A Minibinder for a Peanut Cystatin Domain, One Swap at a Time

A lone tryptophan sits in a loop beside a sheet of largely hydrophobic side chains. It marks the binding site on our target, a cystatin domain-containing protein from peanut, Arachis hypogaea. All structures and outcomes here are computed, and none has been checked by experiment.

The target sequence is: MATPSTEIIGGWNVIKDLSSPTVTEVAIFAIEKGSTDLKLERVLHGQSQVVSGFQYLLVLSATTGNESNKYLAIVLQPANKESELIFFAPYLI

The starting binder, 85 residues long, is: LKNLSLKERMILIGRNTYEEMKKQHPDVFKKYSDSDFFDKDGIPKIVDEFDLDVKSEEEQEKEMERFLAAFLKMMLKPLEEIAKQ

Here is the predicted structure of the unmutated complex.
């Protein structure tokens, strides 16, 4: 399968509509599970994969007070089950 | 602290992300070593797949975002293997 030059593992799709309600809800879930004081500012990049449900890989900006920082998130959203936060961490460098 | 090239940023951010992944999932990553994700010089194995010569700050940030997505997908492989049990 042909992939963009930036993909290493096939089967992932780059999300074109980063502001969609679906992507926004996943991003908010990741922030709420991964932090206590962050508010989503914007999804900067995202990819999703269909398995038994969905996996999301997101690059986010979020704020605490007046400070904006960037974060990485991986969320597993199984079919008919609660979503699970797999990874959440800032990347500031 | 320093003015870093796009490549140097990929190396540093890639290392920090990998260490954080291990901290959050230590049992999964006990079976793996640095050599699964970095070459002998400590450079993430996928760096050469990215355009390191982009000029603008906006283009550099987009390339960084694509790099991080790809590197995280490599680290997802150990997590997905556990789920296939």
């Amino acid at each position: 399968m042909a992939t963009p030059s930036t993909e290493i593992i096939g089967g992932w799709n780059v999300i074109k509509d980063l502001s969609s309600p679906t992507v926004t809800e996943v991003a908010i879930f990741a922030i709420e599970k991964g932090s206590t004081d962050l508010k989503l500012e914007r999804v900067l990049h995202g990819q999703s994969q269909v398995v038994s449900g969905f996996q999301y890989l997101l690059v986010l900006s979020a704020t605490t007070g007046n400070e904006s920082n960037k974060y990485l998130a991986i969320v597993l959203q199984p079919a008919n089950k609660e979503s699970e936060l797999i990874f959440f961490a800032p990347y500031l460098i | 602290l320093k003015n870093l090239s796009l490549k140097e940023r990929m190396i540093l951010i890639g290392r920090n992300t990998y260490e954080e992944m291990k901290k959050q999932h230590p049992d999964v990553f006990k079976k793996y070593s640095d050599s699964d994700f970095f070459d002998k010089d400590g450079i993430p194995k996928i760096v050469d797949e990215f355009d390191l010569d982009v000029k603008s700050e906006e283009e550099q940030e987009k390339e960084m975002e694509r790099f991080l997505a790809a590197f995280l997908k490599m680290m997802l492989k150990p997590l997905e293997e556990i789920a296939k049990q």

The binder meets the target mainly through two helices. Helix 1 lies along target F87, A89, Y91 and I93, while helix 3 crosses target W12, H45, Q47, L57, L72 and I74. Each trial alters the baseline, meaning the best design so far, and is judged against it. Swaps always refer to binder residues.

Q: Trial 1 is L76->E, in helix 3. What happens when a leucine becomes an acid?

A: Predicted binding is reduced. The leucine rests against target W12 and I74, whereas the glutamate finds no lasting partner. The pose shifts, and although hydrogen bonds form elsewhere, helix 1 loses contacts with target F87, A89 and I93. A charged group probably suits this oily patch poorly. The baseline keeps L76.

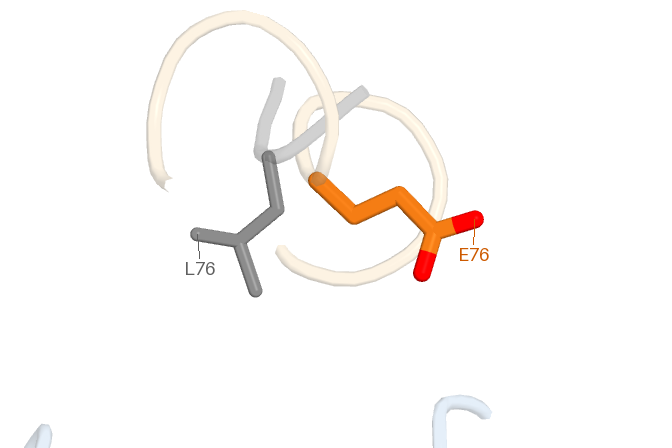
L76->E, with the old binder laid onto the new pose and no target residue near enough to draw; close-ups show the old side chain in gray, the new in orange and target residues in blue. Each close-up shows one of several predicted models, with close polar atoms joined by dashes; a bond that most other predictions lack is treated as absent in the text.

Q: Trial 2 stays in helix 3 with A69->N. How does a small amide fare?

A: It is strongly disfavored by the calculation. The alanine only grazes target H45, Q47 and L57. With asparagine the binder cannot be placed reliably, so there are no new contacts to read. Possibly the amide is shielded from water without finding partners, and asparagine is also a poor helix former. The swap is dropped.

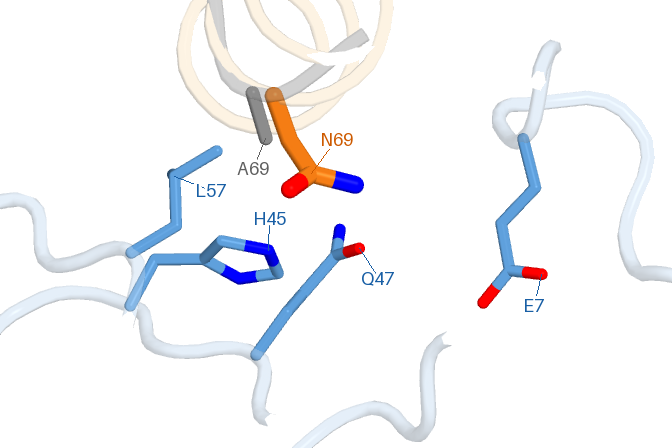
A69->N, with the variant laid onto the earlier pose, beside target E7, H45, Q47 and L57.

Q: What does trial 3, V28->A in helix 2, do?

A: Predicted binding is improved. Neither side chain keeps up any contact with the target, so the interface offers no explanation. Alanine suits a helix better than branched valine does, which might help the binder's own fold. A28 enters the baseline.

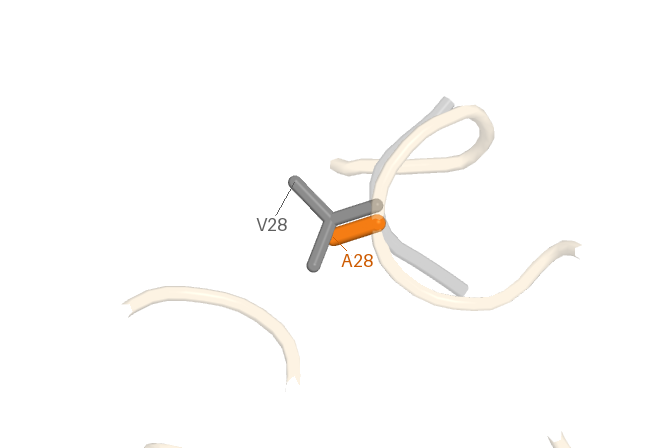
V28->A, with no target residue near enough to draw.

Q: Trial 4 trades one positive charge for another in helix 3. What comes of K73->R?

A: The swap is predicted to be neutral. Lysine lies against target W12 and L57 and hydrogen bonds to target Q47. Arginine lets go of L57 but keeps the W12 contact and the bond. Both offer a long hydrocarbon stalk ending in a donor, which seems to serve here. K73 stays.

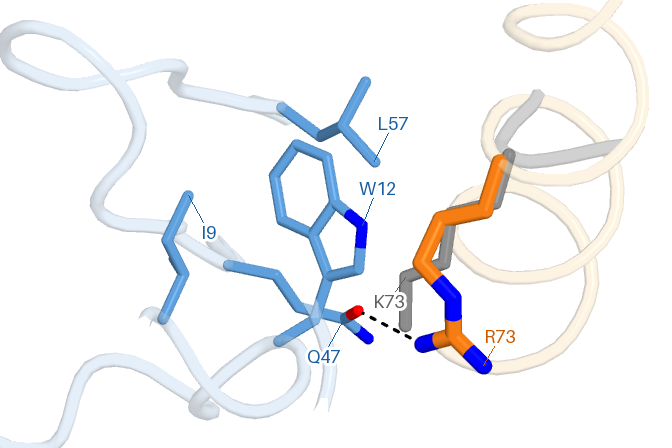
K73->R among target I9, W12, Q47 and L57.

Q: Trial 5 alters helices 1 and 3 together. How does E20->Q + A69->I turn out?

A: The pair is favored by the calculation. Binder Q20 lies on target F87 and A89 as the glutamate did, now without a charge. Binder I69 settles against target H45 and L57, which alanine hardly reached. Some contacts lapse elsewhere, including that of binder I13 with target Y91. Filling space over the sheet is a plausible benefit, but the swaps arrive together and neither can claim the credit alone. Both join the baseline.

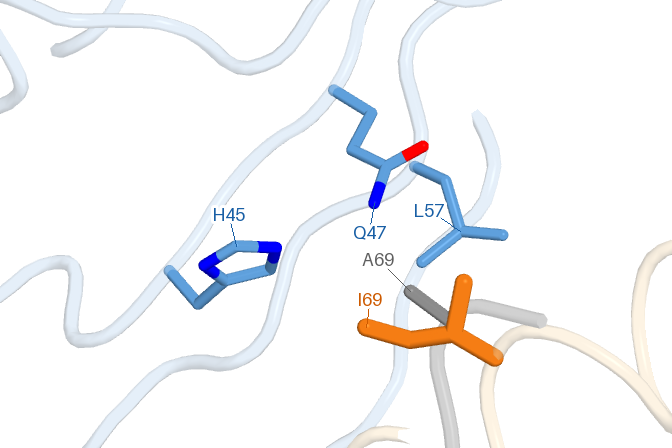
A69->I, one of the paired swaps, beside target H45, Q47 and L57.

Q: Trial 6 shortens two polar side chains in helix 3. What is the effect of E65->D + K73->Q?

A: Predicted binding is reduced. Binder E65 simply leans on target H45. The aspartate keeps that contact, touches target V59, hydrogen bonds to target H45 and Y91, and forms a salt bridge with target K70. Binder Q73 preserves the lysine's contacts with target W12, L57 and Q47. These contacts do not explain the loss, nor can we assign it to either swap. A busier interface need not be a better one, and both swaps are discarded.

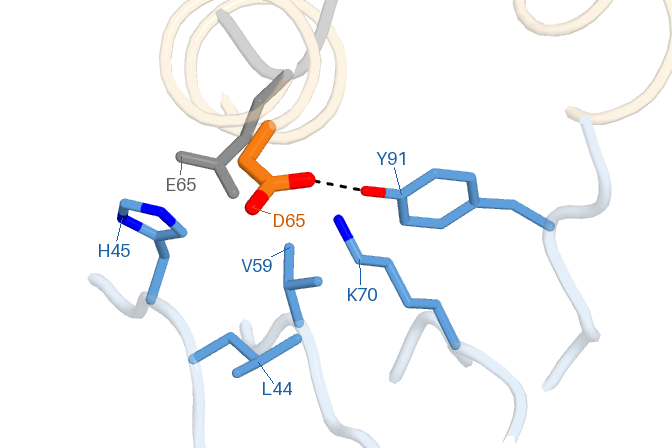
E65->D, one of the paired swaps, among target L44, H45, V59, K70 and Y91.

Q: In trial 7, an acid in helix 2 grows by one carbon. Does D27->E matter?

A: Predicted binding is essentially unchanged. Neither residue engages the target steadily and the charge is the same, so the interface presumably has little to respond to. The baseline retains D27.

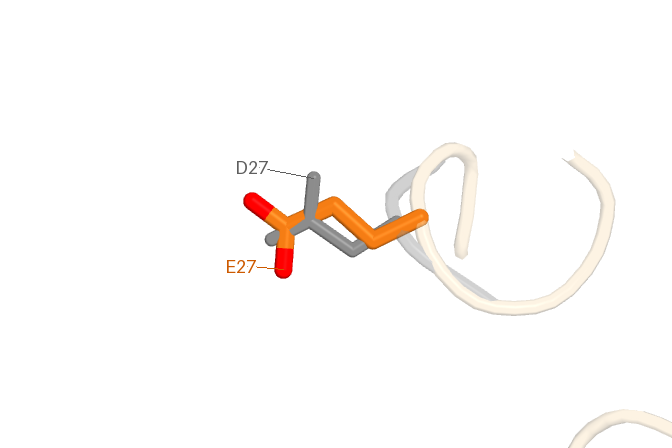
D27->E, with no target residue close enough to show.

Q: Trial 8 returns to position 69 in helix 3. What about I69->T?

A: This is predicted to be highly deleterious. Isoleucine spans target H45 and L57, while threonine reaches only L57. Threonine is branched like isoleucine, but smaller and bearing a hydroxyl. Taken with the asparagine result, this suggests the spot tolerates polar groups badly, since nonpolar alanine and isoleucine are both accommodated. I69 remains.

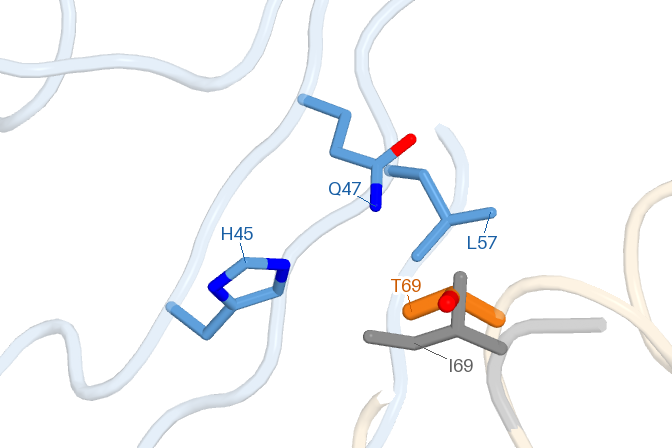
I69->T next to target H45, Q47 and L57.

Q: Trial 9 puts a hydrophobic residue near the end of helix 3. How is E80->L received?

A: Predicted binding is sharply reduced. Glutamate and leucine alike just brush target Q55, so the contacts do not account for the drop. Leucine may leave an oily group exposed to water, or the binder may miss the charge. E80 is kept.

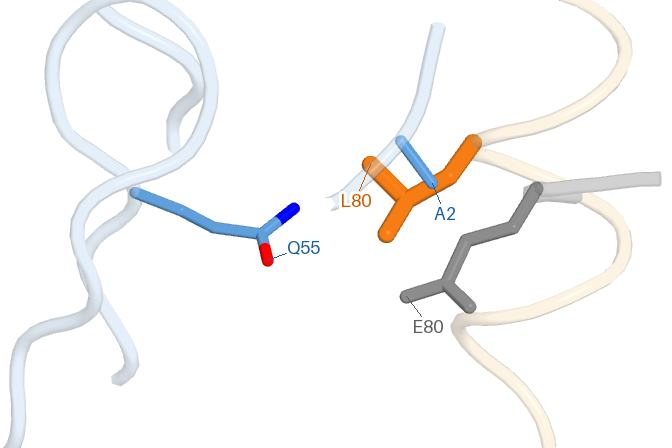
E80->L near target A2 and Q55.

Q: Trial 10 moves to helix 1 with M21->Q. What follows when an amide replaces methionine?

A: The calculation disfavors it heavily. Methionine rests on target F87. Glutamine does too, and adds a hydrogen bond to the backbone of target I86. Its neighbors suffer, however: binder Q24 loses both F87 and its bond to the target F88 backbone, and binder Q20 leaves target A89. The nonpolar methionine appears to seat this whole stretch of helix, and it stays.

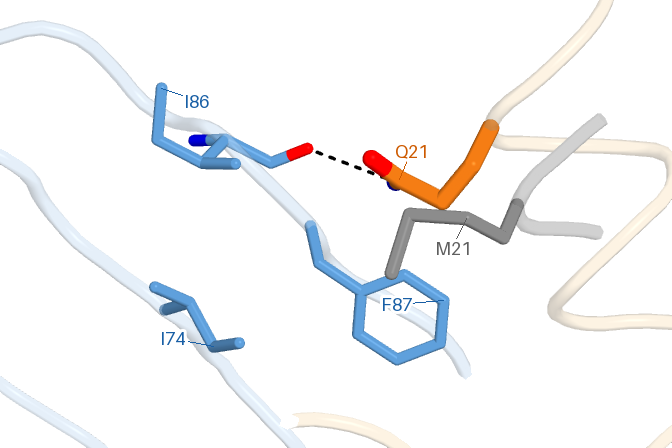
M21->Q with target I74, I86 and F87.

Q: Trial 11 makes two conservative swaps in helix 1. Where does T17->S + Q24->E lead?

A: To a large reduction in predicted binding. Serine lacks threonine's methyl group and hardly reaches target F87. Binder E24 also falls back from that ring and loses the hydrogen bond to the target F88 backbone, although binder Q20 picks one up. In helix 3, binder E65 and I69 come off target H45. Looser packing around F87 is a likely cause, but the blame cannot be divided. Neither swap is kept.

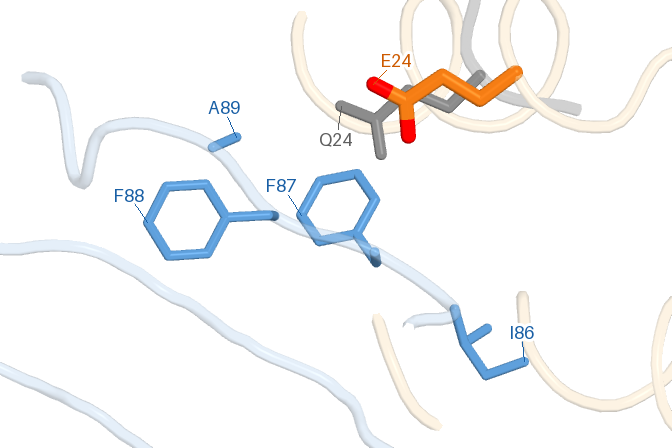
Q24->E, one of the paired swaps, beside target I86, F87, F88 and A89.

Q: Trial 12 changes the same helix 1 glutamine by itself. What does Q24->F bring?

A: The calculation has no real preference. Phenylalanine cannot make the glutamine's hydrogen bond to the target F88 backbone, but it spreads across target L85, I86, F87 and F88. Binder Q20 meanwhile loses target A89. Broader packing seems to make up for what is lost, and the baseline holds on to Q24.

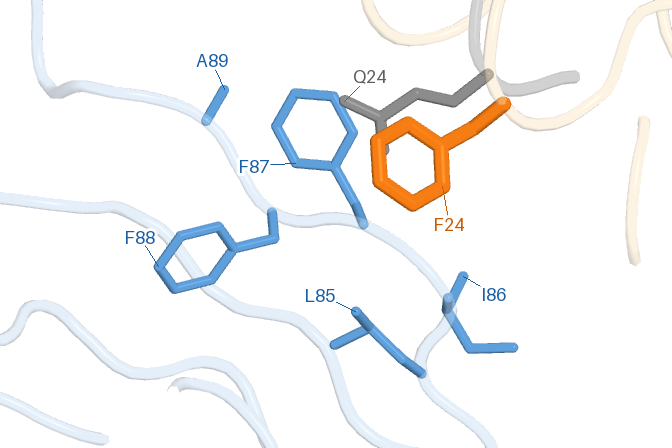
Q24->F alongside target L85, I86, F87, F88 and A89.

Q: Trial 13 is N16->L, earlier in helix 1. What difference does it make?

A: Little or none to predicted binding. Asparagine skims target P90, L92 and I93, and leucine skims only L92. Binder M64 and L68 now reach target I93, without evident benefit. The position is probably too peripheral for leucine to bury much surface. N16 is retained.

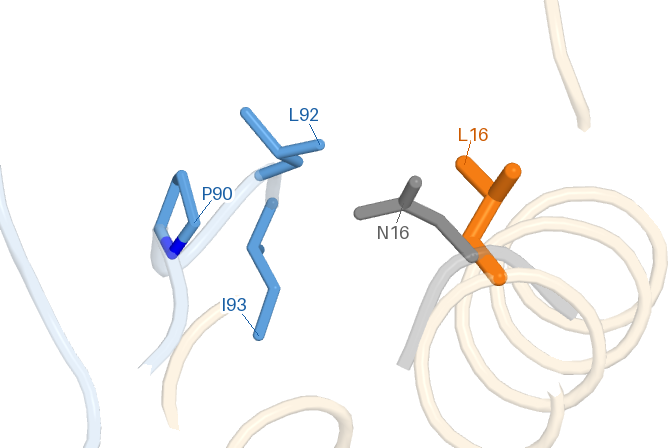
N16->L near target P90, L92 and I93.

Q: Trial 14 trims a helix 1 side chain to a methyl group. How does Q24->A do?

A: It is predicted to be deleterious. Alanine has no lasting target contact, giving up both the packing against F87 and the bond to the F88 backbone. Binder Q20 also slips off target A89, and binder E65 and I69 off target H45. Since phenylalanine is tolerated, the position seems to need a side chain that engages this strand, by hydrogen bond or by bulk. Q24 stays.

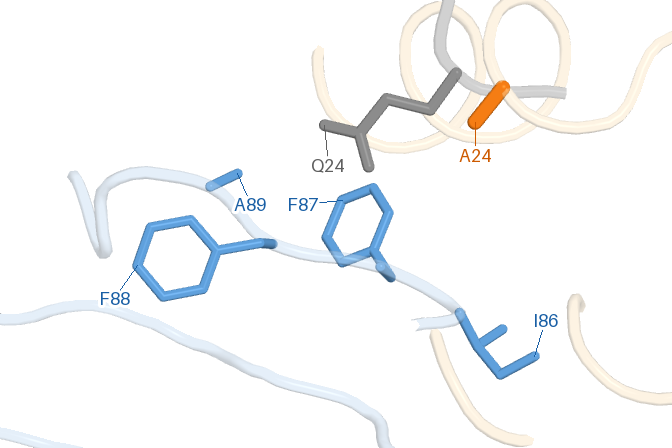
Q24->A opposite target I86, F87, F88 and A89.

Q: Trial 15 replaces a proline in helix 3. What is the result of P78->A?

A: The swap is predicted to be beneficial. Neither residue holds a contact with the target, yet binder L76 now touches target Q55 and binder E80 hydrogen bonds to it. Proline lacks a backbone NH and tends to kink helices, so alanine may let this end of the helix lie closer to the sheet. A78 is carried into the baseline.

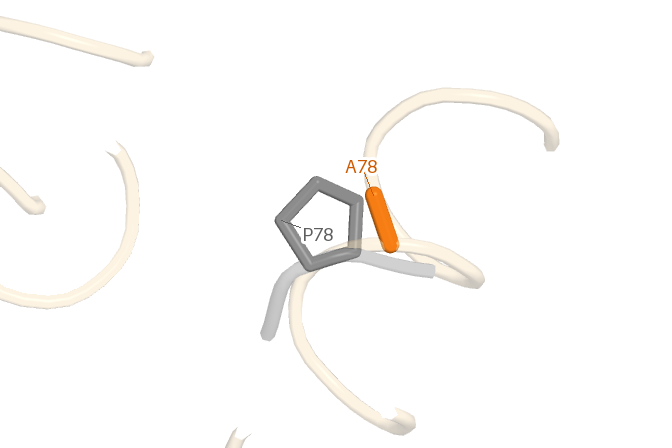
P78->A, with no target residue within drawing range.

Q: Trial 16 brings an acid into helix 1. What happens with M21->E?

A: Predicted binding is greatly reduced. Glutamate still touches target F87, as methionine does, but binder Q20 and Q24 both lose that ring, and Q20 loses target A89 too. Uncharged glutamine also fares badly here, so polarity is a likelier culprit than charge alone. The baseline keeps M21.

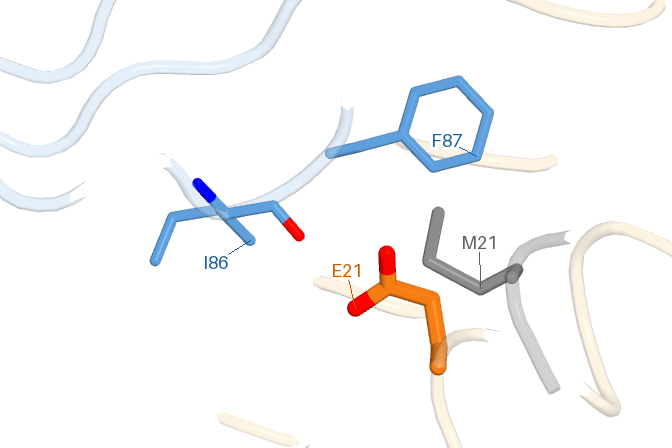
M21->E beside target I86 and F87.

The best design overall comes from trial 15 and carries E20->Q + V28->A + A69->I + P78->A. Its predicted binding is much improved over the start, and its interface is modelled with confidence.

The final sequence is: LKNLSLKERMILIGRNTYEQMKKQHPDAFKKYSDSDFFDKDGIPKIVDEFDLDVKSEEEQEKEMERFLIAFLKMMLKALEEIAKQ

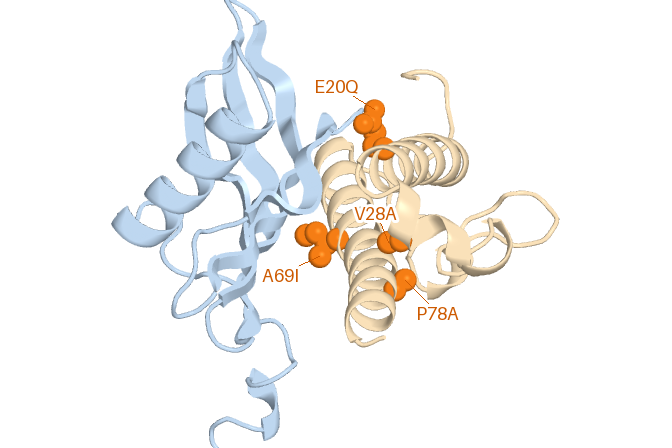
The whole final complex, with the target in pale blue, the binder in pale orange and side chains that differ from the start as orange spheres.

So what does this target want from a binder? Around target F87, the predictions favor a close cluster of binder T17, Q20, M21 and Q24, with nonpolar methionine at 21 and either glutamine or a broad aromatic ring at 24. Across the sheet they favor hydrophobic side chains from helix 3: I69 against target H45 and L57, and L76 against target W12 and I74, with the untested L68 and L72 alongside. At binder position 73, lysine or arginine can lie on target W12 and bond to target Q47. Away from the interface, alanine is favored at binder positions 28 and 78, possibly for the sake of the helices.

The predictions argue against polar residues at binder positions 21 and 69, an acid at 76, a side chain as short as alanine at 24, and leucine in place of E80. They favor preserving the hydrophobic packing over gaining hydrogen bonds at its expense.